Designing a nanobody against an Amycolatopsis DUF2795 protein

The target was a DUF2795 domain-containing protein from Amycolatopsis, possibly a single domain of it. Its binding site was a largely helical surface where leucines, alanines and glycines lay beside charged residues.

Target sequence: MPDPDRTSLEQHLSETEYPCGRDELLRRAAAAGGGDSVLGSLGGLSDSDRYDNFDAVWAAVSAKHIGGAP

Starting nanobody (VHH): EVQLLESGGGEVQPGGSLRLSCAASGFLSNILFESWYRQAPGKQREWVSTIMKDGEIYYAESVKGRFTISRDNAKNTLYLQMSSLRAEDTAVYYCAKLAPLGGGGDGGGPAQLYWGQGTLVTVKP

Folding the sequences together gives this model.
């Protein structure tokens, strides 16, 4: 799984209406044509959390990246 | 390793119908969503439809009202019923499934998108 890329993730979620949960994020990213990296990063999020804005999504995606290089 | 395989493609007249199927060669557990994509010659791959784990269904605007996604959990098979086909629907159609890495483990780790090899749909002019 490639490391997440903040710019790419933000672009794929540009039409997202917050607050929302993981499943809406996945739907938006898939609809924007997201591939392995984008959808895999979002797929690791908890299905019970809600995110108030993109910064919250990015923080959660970054926290799930365990043991990663830079 | 789990492979996805599409079938059901072929040549069809405008206004015709086809049903695509996508089967897995093994088990994928904890599937988050299942999708169809398509890629016409010389164009970028485009999203067509998704069915979510909870059963919610979404379509690209270009196919709404003409295509129906469905799945049979007992047969572990994803379907795309295509109707009112047009020349612009000509493409290689791919199924994709998002599931945890390794094809079935539970956990908080990242997911991976599993892809099929594609099946060609040609709508004659």
């Amino acid at each position: 799984m490639p490391d997440p890329d903040r710019t790419s993730l933000e672009q794929h979620l540009s039409e997202t209406e917050y607050p929302c949960g993981r499943d809406e994020l996945l739907r938006r990213a898939a609809a924007a044509g997201g591939g392995d990296s984008v959808l895999g990063s979002l797929g690791g999020l908890s299905d019970s959390d809600r995110y108030d804005n993109f910064d919250a999504v990015w923080a959660a995606v970054s926290a799930k990246h365990i043991g990663g290089a830079p | 390793e789990v492979q996805l395989l599409e079938s059901g493609g072929g040549e069809v007249q405008p206004g015709g119908s086809l049903r695509l199927s996508c089967a897995a060669s093994g088990f994928l557990s904890n599937i988050l969503f299942e999708s169809w994509y398509r890629q016409a010659p010389g164009k970028q791959r485009e999203w067509v439809s998704t069915i979510m784990k909870d059963g919610e269904i979404y379509y690209a605007e270009s196919v709404k009202g003409r295509f129906t996604i469905s799945r049979d959990n007992a047969k572990n098979t994803l379907y795309l019923q295509m109707s009112s086909l047009r020349a612009e629907d000509t493409a290689v159609y791919y199924c994709a499934k998002l599931a945890p890495l390794g094809g079935g483990g539970d956990g908080g780790g990242p997911a991976q998108l599993y892809w099929g090899q594609g099946t060609l749909v040609t709508v004659k002019p």

Numbering runs sequentially along each chain and follows no antibody scheme. The starting binder used all three CDR loops and part of its framework to cover the surface around target L26 and L39. Each mutant was compared with the baseline, the best design up to that point. Every structure and every change in binding was a prediction, not a measurement.

1. L113P replaced a binder CDR3 leucine that rested against target D36 and L39. The mutation was computed to be unfavorable. The mutant could not be placed reliably on the target, perhaps because proline shortened the side chain's reach and constrained the backbone.

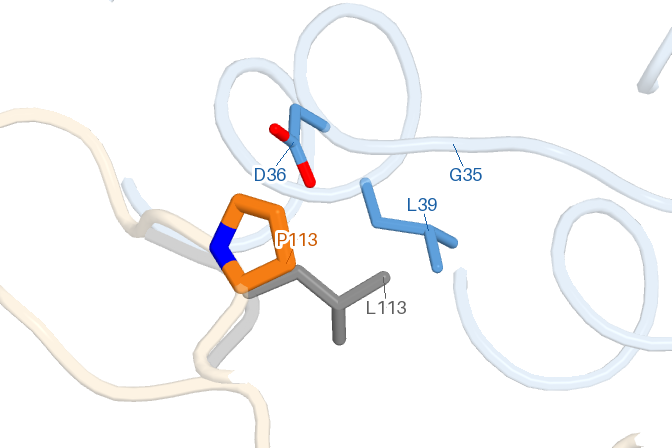
Binder L113P is shown with the old side chain gray, the new one orange, and target G35, D36 and L39 blue. Each close-up shows one of several predicted models, with close polar atoms joined by dashes; only those that persist from model to model count as bonds in the text.

2. D106G removed a CDR3 aspartate that had no consistent contact with the target. The computed effect was neutral, and the baseline kept aspartate. Glycine found no lasting partner either, suggesting that this side chain mattered little in the starting pose.

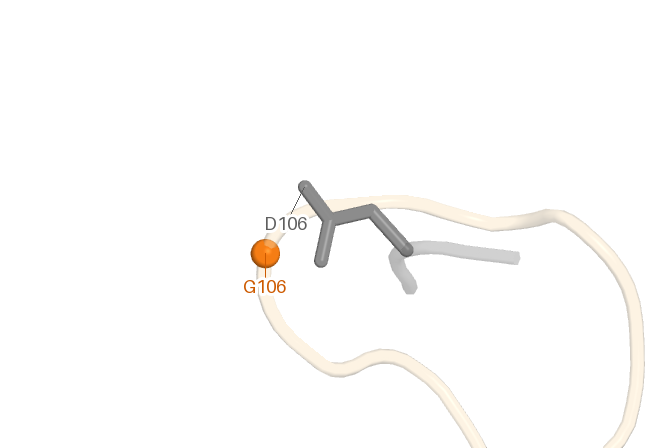
Binder D106G is shown, with no target residue near enough to draw.

3. F33Y added a hydroxyl to the CDR1 phenylalanine that lay against target L26 and L39. This was computed to be unfavorable. No dependable pose emerged, but burying a polar group beside leucines may have cost hydration without supplying a hydrogen bond in return.

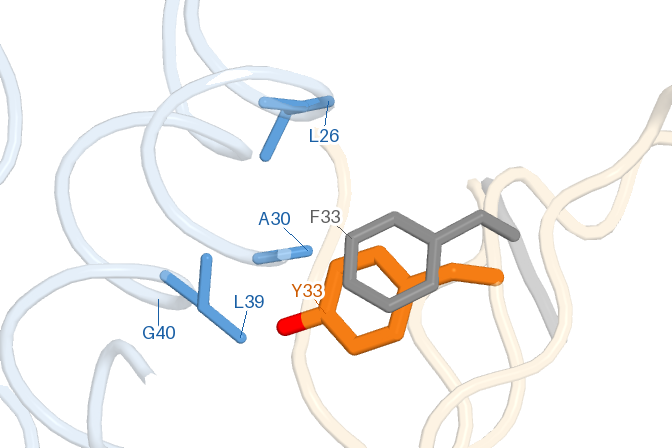
Binder F33Y is shown with target L26, A30 and L39.

4. A111L enlarged a CDR3 alanine that touched target G43, and was computed to be unfavorable. The mutant's placement was uncertain. Leucine's branched shape may have fitted poorly against the backbone that a glycine leaves exposed.

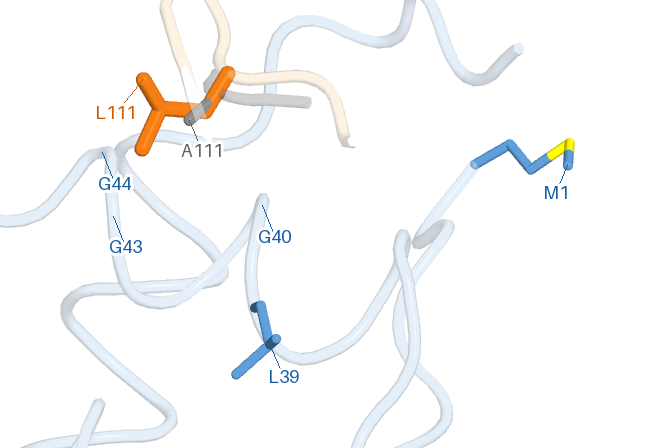
Binder A111L appears beside target L39, G40, G43 and G44.

5. L113D put an acid in place of the leucine contacting target D36 and L39. It was computed to be unfavorable, with no trustworthy pose. Aspartate would plausibly repel D36 while giving up nonpolar contact with L39.

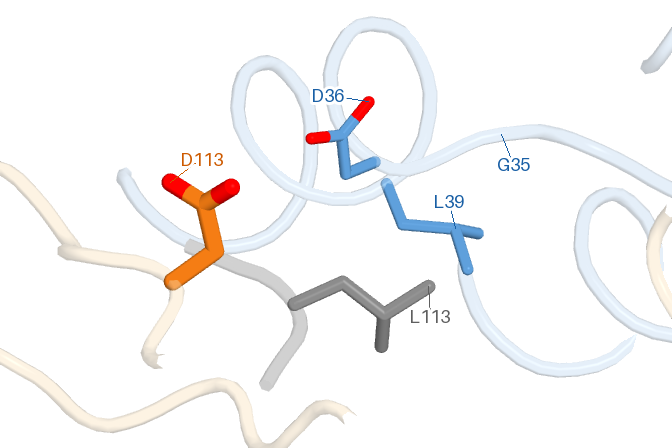
Binder L113D is shown with target G35, D36 and L39.

6. L98H changed the CDR3 leucine nestled against target L26 and L39. Histidine was computed to be unfavorable here. Its contacts could not be established, though a polar ring was probably a poor partner for two leucines.

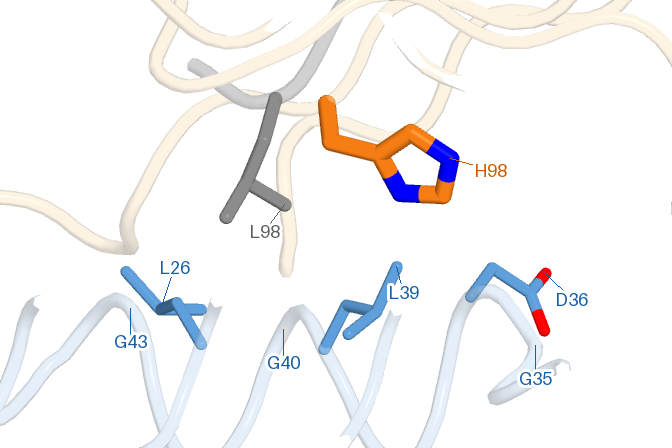
Binder L98H appears with target L26, D36 and L39.

7. L32Y introduced an aromatic ring where a CDR1 leucine met target G43. The computed result was unfavorable, and the binding geometry was unresolved. The longer, more rigid side chain may have been hard to accommodate.

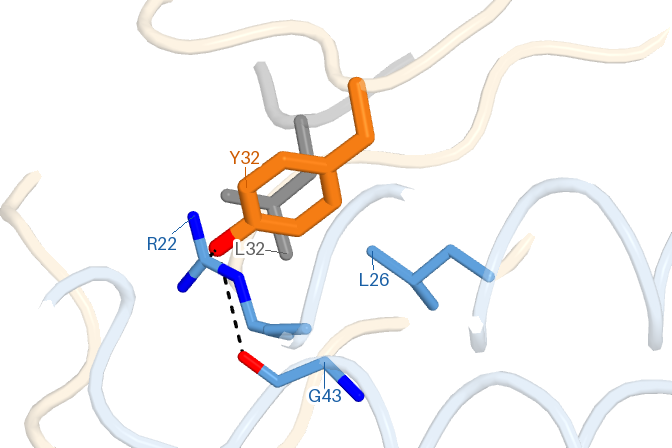
Binder L32Y is shown beside target R22, L26 and G43.

8. F33W enlarged the ring that sat on target L26 and L39. The mutation was computed to be unfavorable and gave no reliable pose. Together with tyrosine, it suggested little tolerance for extra bulk or polarity here.

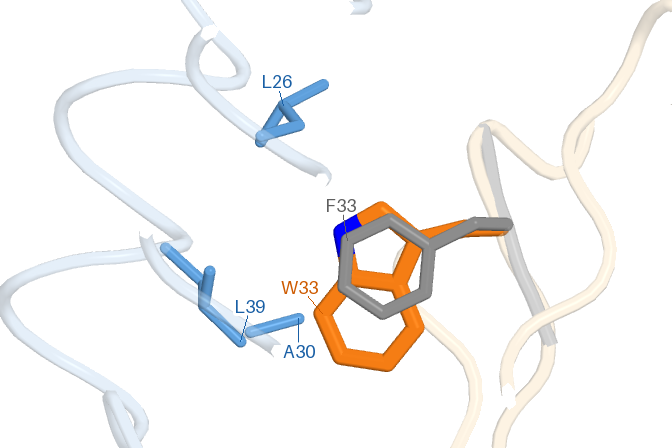
Binder F33W appears with target L26, A30 and L39.

9. A111Y placed tyrosine at the alanine next to target G43. It was computed to be neutral, so alanine stayed. Tyrosine lay against both target G43 and G44. A flat ring can rest along glycine backbone, which may explain why it was tolerated when leucine was not.

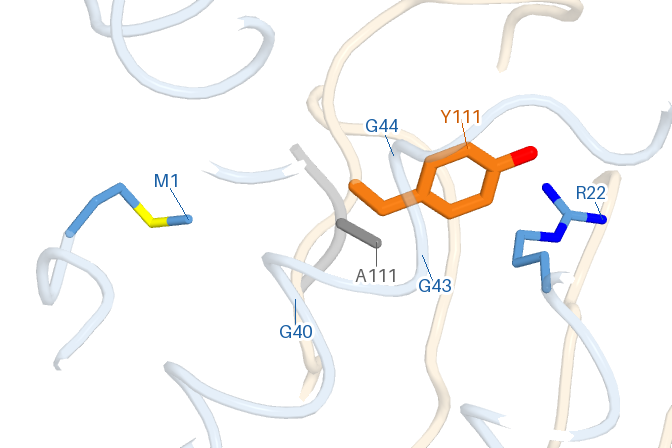
Binder A111Y is shown with target R22, G40, G43 and G44.

10. P100L replaced a CDR3 proline that had no regular target partner. This mutation was computed to be favorable, and the mutant became the baseline. Leucine only grazed target G43, while binder D106 gained contact with target S46. Removing proline's backbone constraint may have let the loop settle better.

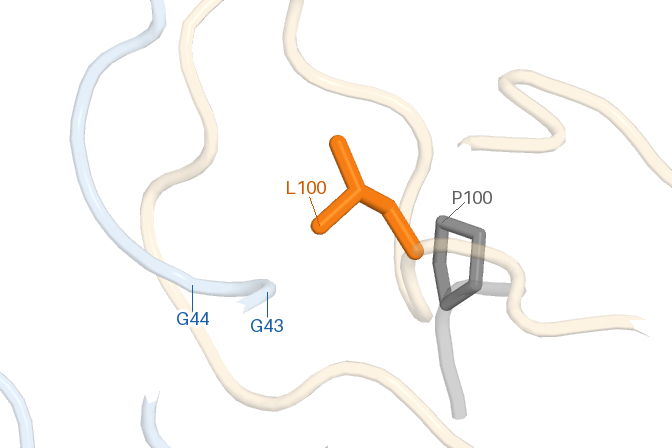
Binder P100L appears beside target G43 and G44.

11. A111N put an amide at the alanine touching target G43. It was computed to be strongly unfavorable, leaving the pose uncertain. Asparagine may have buried unsatisfied polar groups while offering neither alanine's compactness nor tyrosine's broad face.

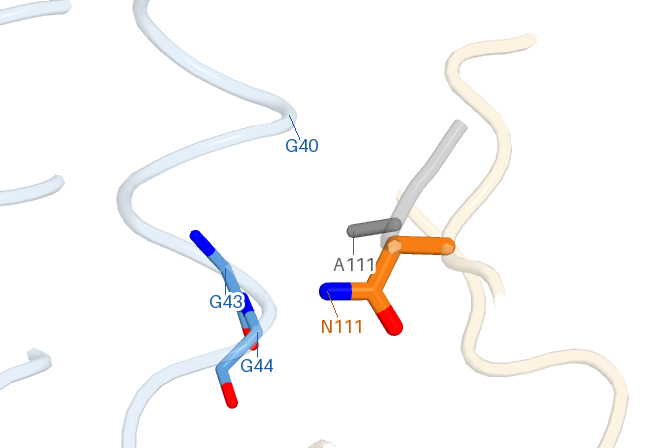
Binder A111N is shown with target G40, G43 and G44.

12. M52N shortened the CDR2 methionine that leaned on target D23. The computed effect was strongly unfavorable. No pose could be trusted, but a short, polar side chain probably could not reproduce methionine's extended packing.

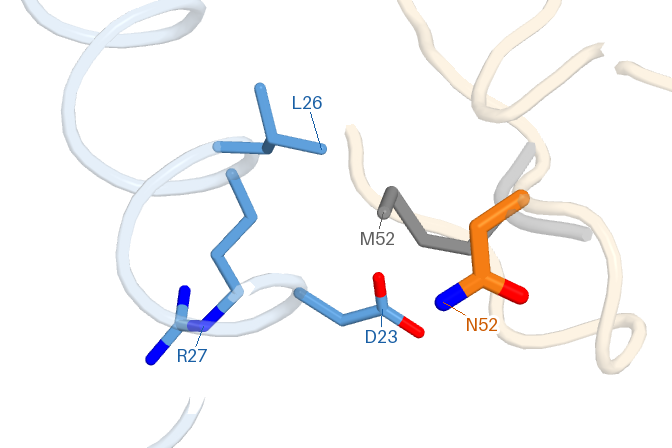
Binder M52N appears with target D23, L26 and R27.

13. M52L exchanged the same methionine, beside target D23, for another hydrophobic residue. This was computed to be unfavorable, though less so than asparagine. Placement was again unreliable. Hydrophobicity alone seemed insufficient without methionine's length and flexibility.

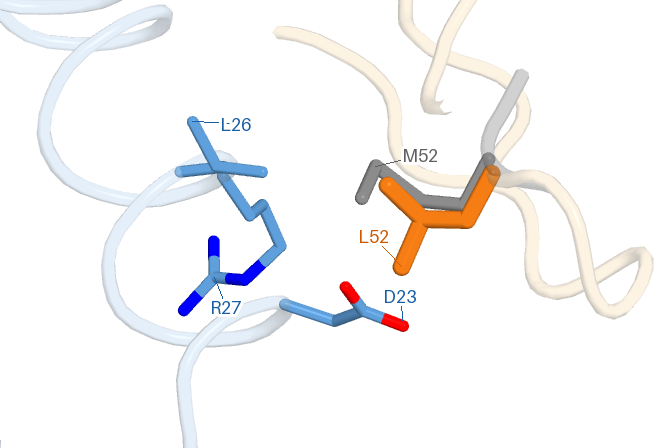
Binder M52L is shown beside target D23, L26 and R27.

14. F33H substituted histidine for the phenylalanine on target L26 and L39. It was computed to be strongly unfavorable and yielded no dependable complex. Because histidine is smaller than phenylalanine, polarity was a likelier cause than crowding.

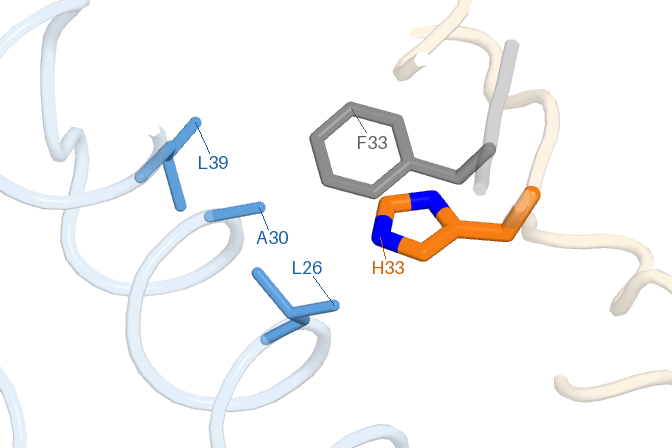
Binder F33H appears beside target L26, A30 and L39.

15. Y58Q replaced the CDR2 tyrosine lying against target R27. Computed to be favorable, it joined P100L in the baseline. Glutamine kept that contact and added a hydrogen bond to R27. The pose shifted, bringing binder F33 and T50 against R27 too. Binder L32 traded target L26 for D23, while binder F33 left target L39 and binder L113 left target D36. The benefit may have come from the hydrogen bond, the repacking, or both.

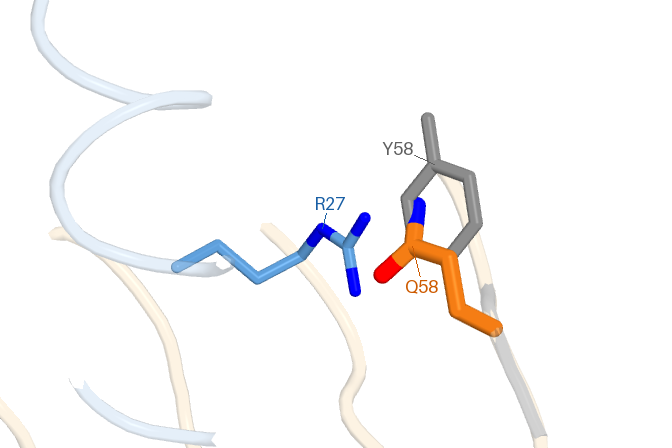
Binder Y58Q is shown with target R27.

16. F33L removed the aromatic ring, which now touched target L26, R27 and A30. The mutation was computed to be neutral and was not kept. Leucine retained only L26, and the pose moved. Binder L32 left target D23 for R22, L26 and G43, binder T50 lost target R27, and binder D106 lost a backbone hydrogen bond with target D47. Gains and losses apparently balanced, suggesting that nonpolar character mattered more than aromaticity.

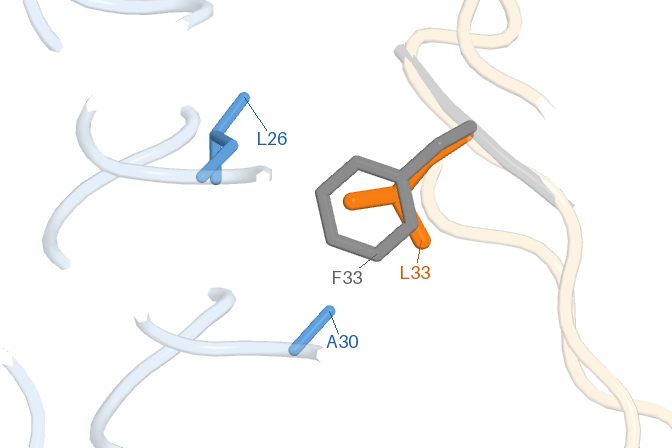
Binder F33L appears with target L26 and A30.

17. M52V placed valine at the methionine that now spanned target D23 and R27. The computed outcome was strongly unfavorable, with no reliable placement. Valine is short and branches next to the backbone, so it probably lacked the necessary reach.

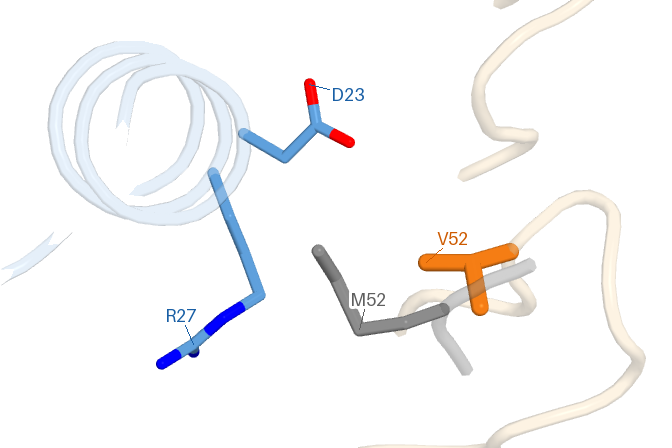
Binder M52V is shown with target D23 and R27.

18. L100I moved the branch point of the CDR3 leucine that now rested on target G43. It was computed to be favorable and was carried forward. Isoleucine touched target R22 as well as G43, although binder Q58 lost its hydrogen bond to target R27. Better local packing may have outweighed that loss.

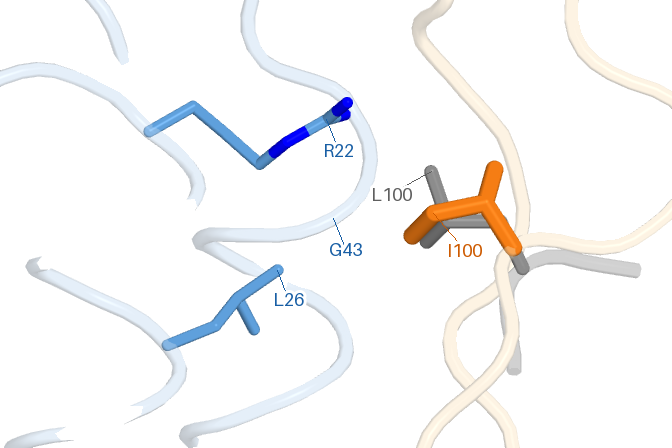
Binder L100I appears beside target R22, L26 and G43.

The best design overall differed from the start by Y58Q and P100I, and its predicted binding was far more favorable.

Final sequence: EVQLLESGGGEVQPGGSLRLSCAASGFLSNILFESWYRQAPGKQREWVSTIMKDGEIQYAESVKGRFTISRDNAKNTLYLQMSSLRAEDTAVYYCAKLAILGGGGDGGGPAQLYWGQGTLVTVKP

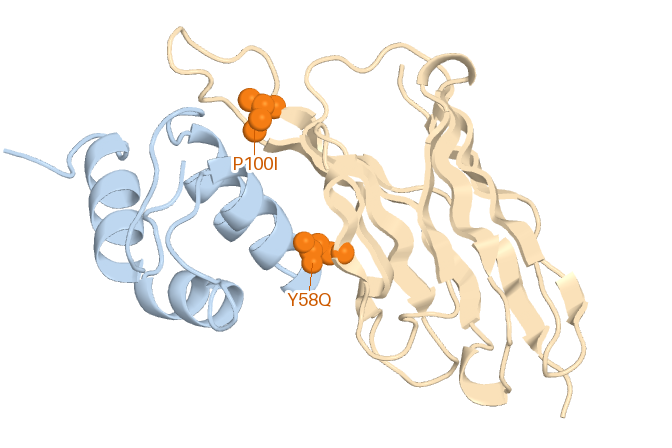
The final complex is shown with the target pale blue, the binder pale orange, and the side chains changed by Y58Q and P100I as orange spheres.

In the confidently modelled final complex, binder F33, L98, A111 and L113 covered the patch formed by target L26 and L39. Binder T50, M52 and Q58 gathered around target R27, with binder L32 and M52 against target D23. From the framework, Y37 hydrogen-bonded to the backbone of target A30, and W47 touched target A31. In CDR3, the backbones of D106, G107 and G109 hydrogen-bonded to target D47, R22 and G43, respectively. Binder D106 also formed a salt bridge with target K64, so its early tolerance of glycine may no longer have held.

For this target, the predictions favored a nonpolar center on the binder: leucine at 32, 98 and 113, and phenylalanine or leucine at 33. Around it, they preferred long, flexible methionine at 52, glutamine over tyrosine at 58, and isoleucine over leucine or proline at 100. Alanine sufficed at 111, where tyrosine was tolerated but leucine and asparagine were not. They argued against polar or charged groups facing the target's leucines, bulkier rings at 32 or 33, shorter side chains at 52, and proline at 113.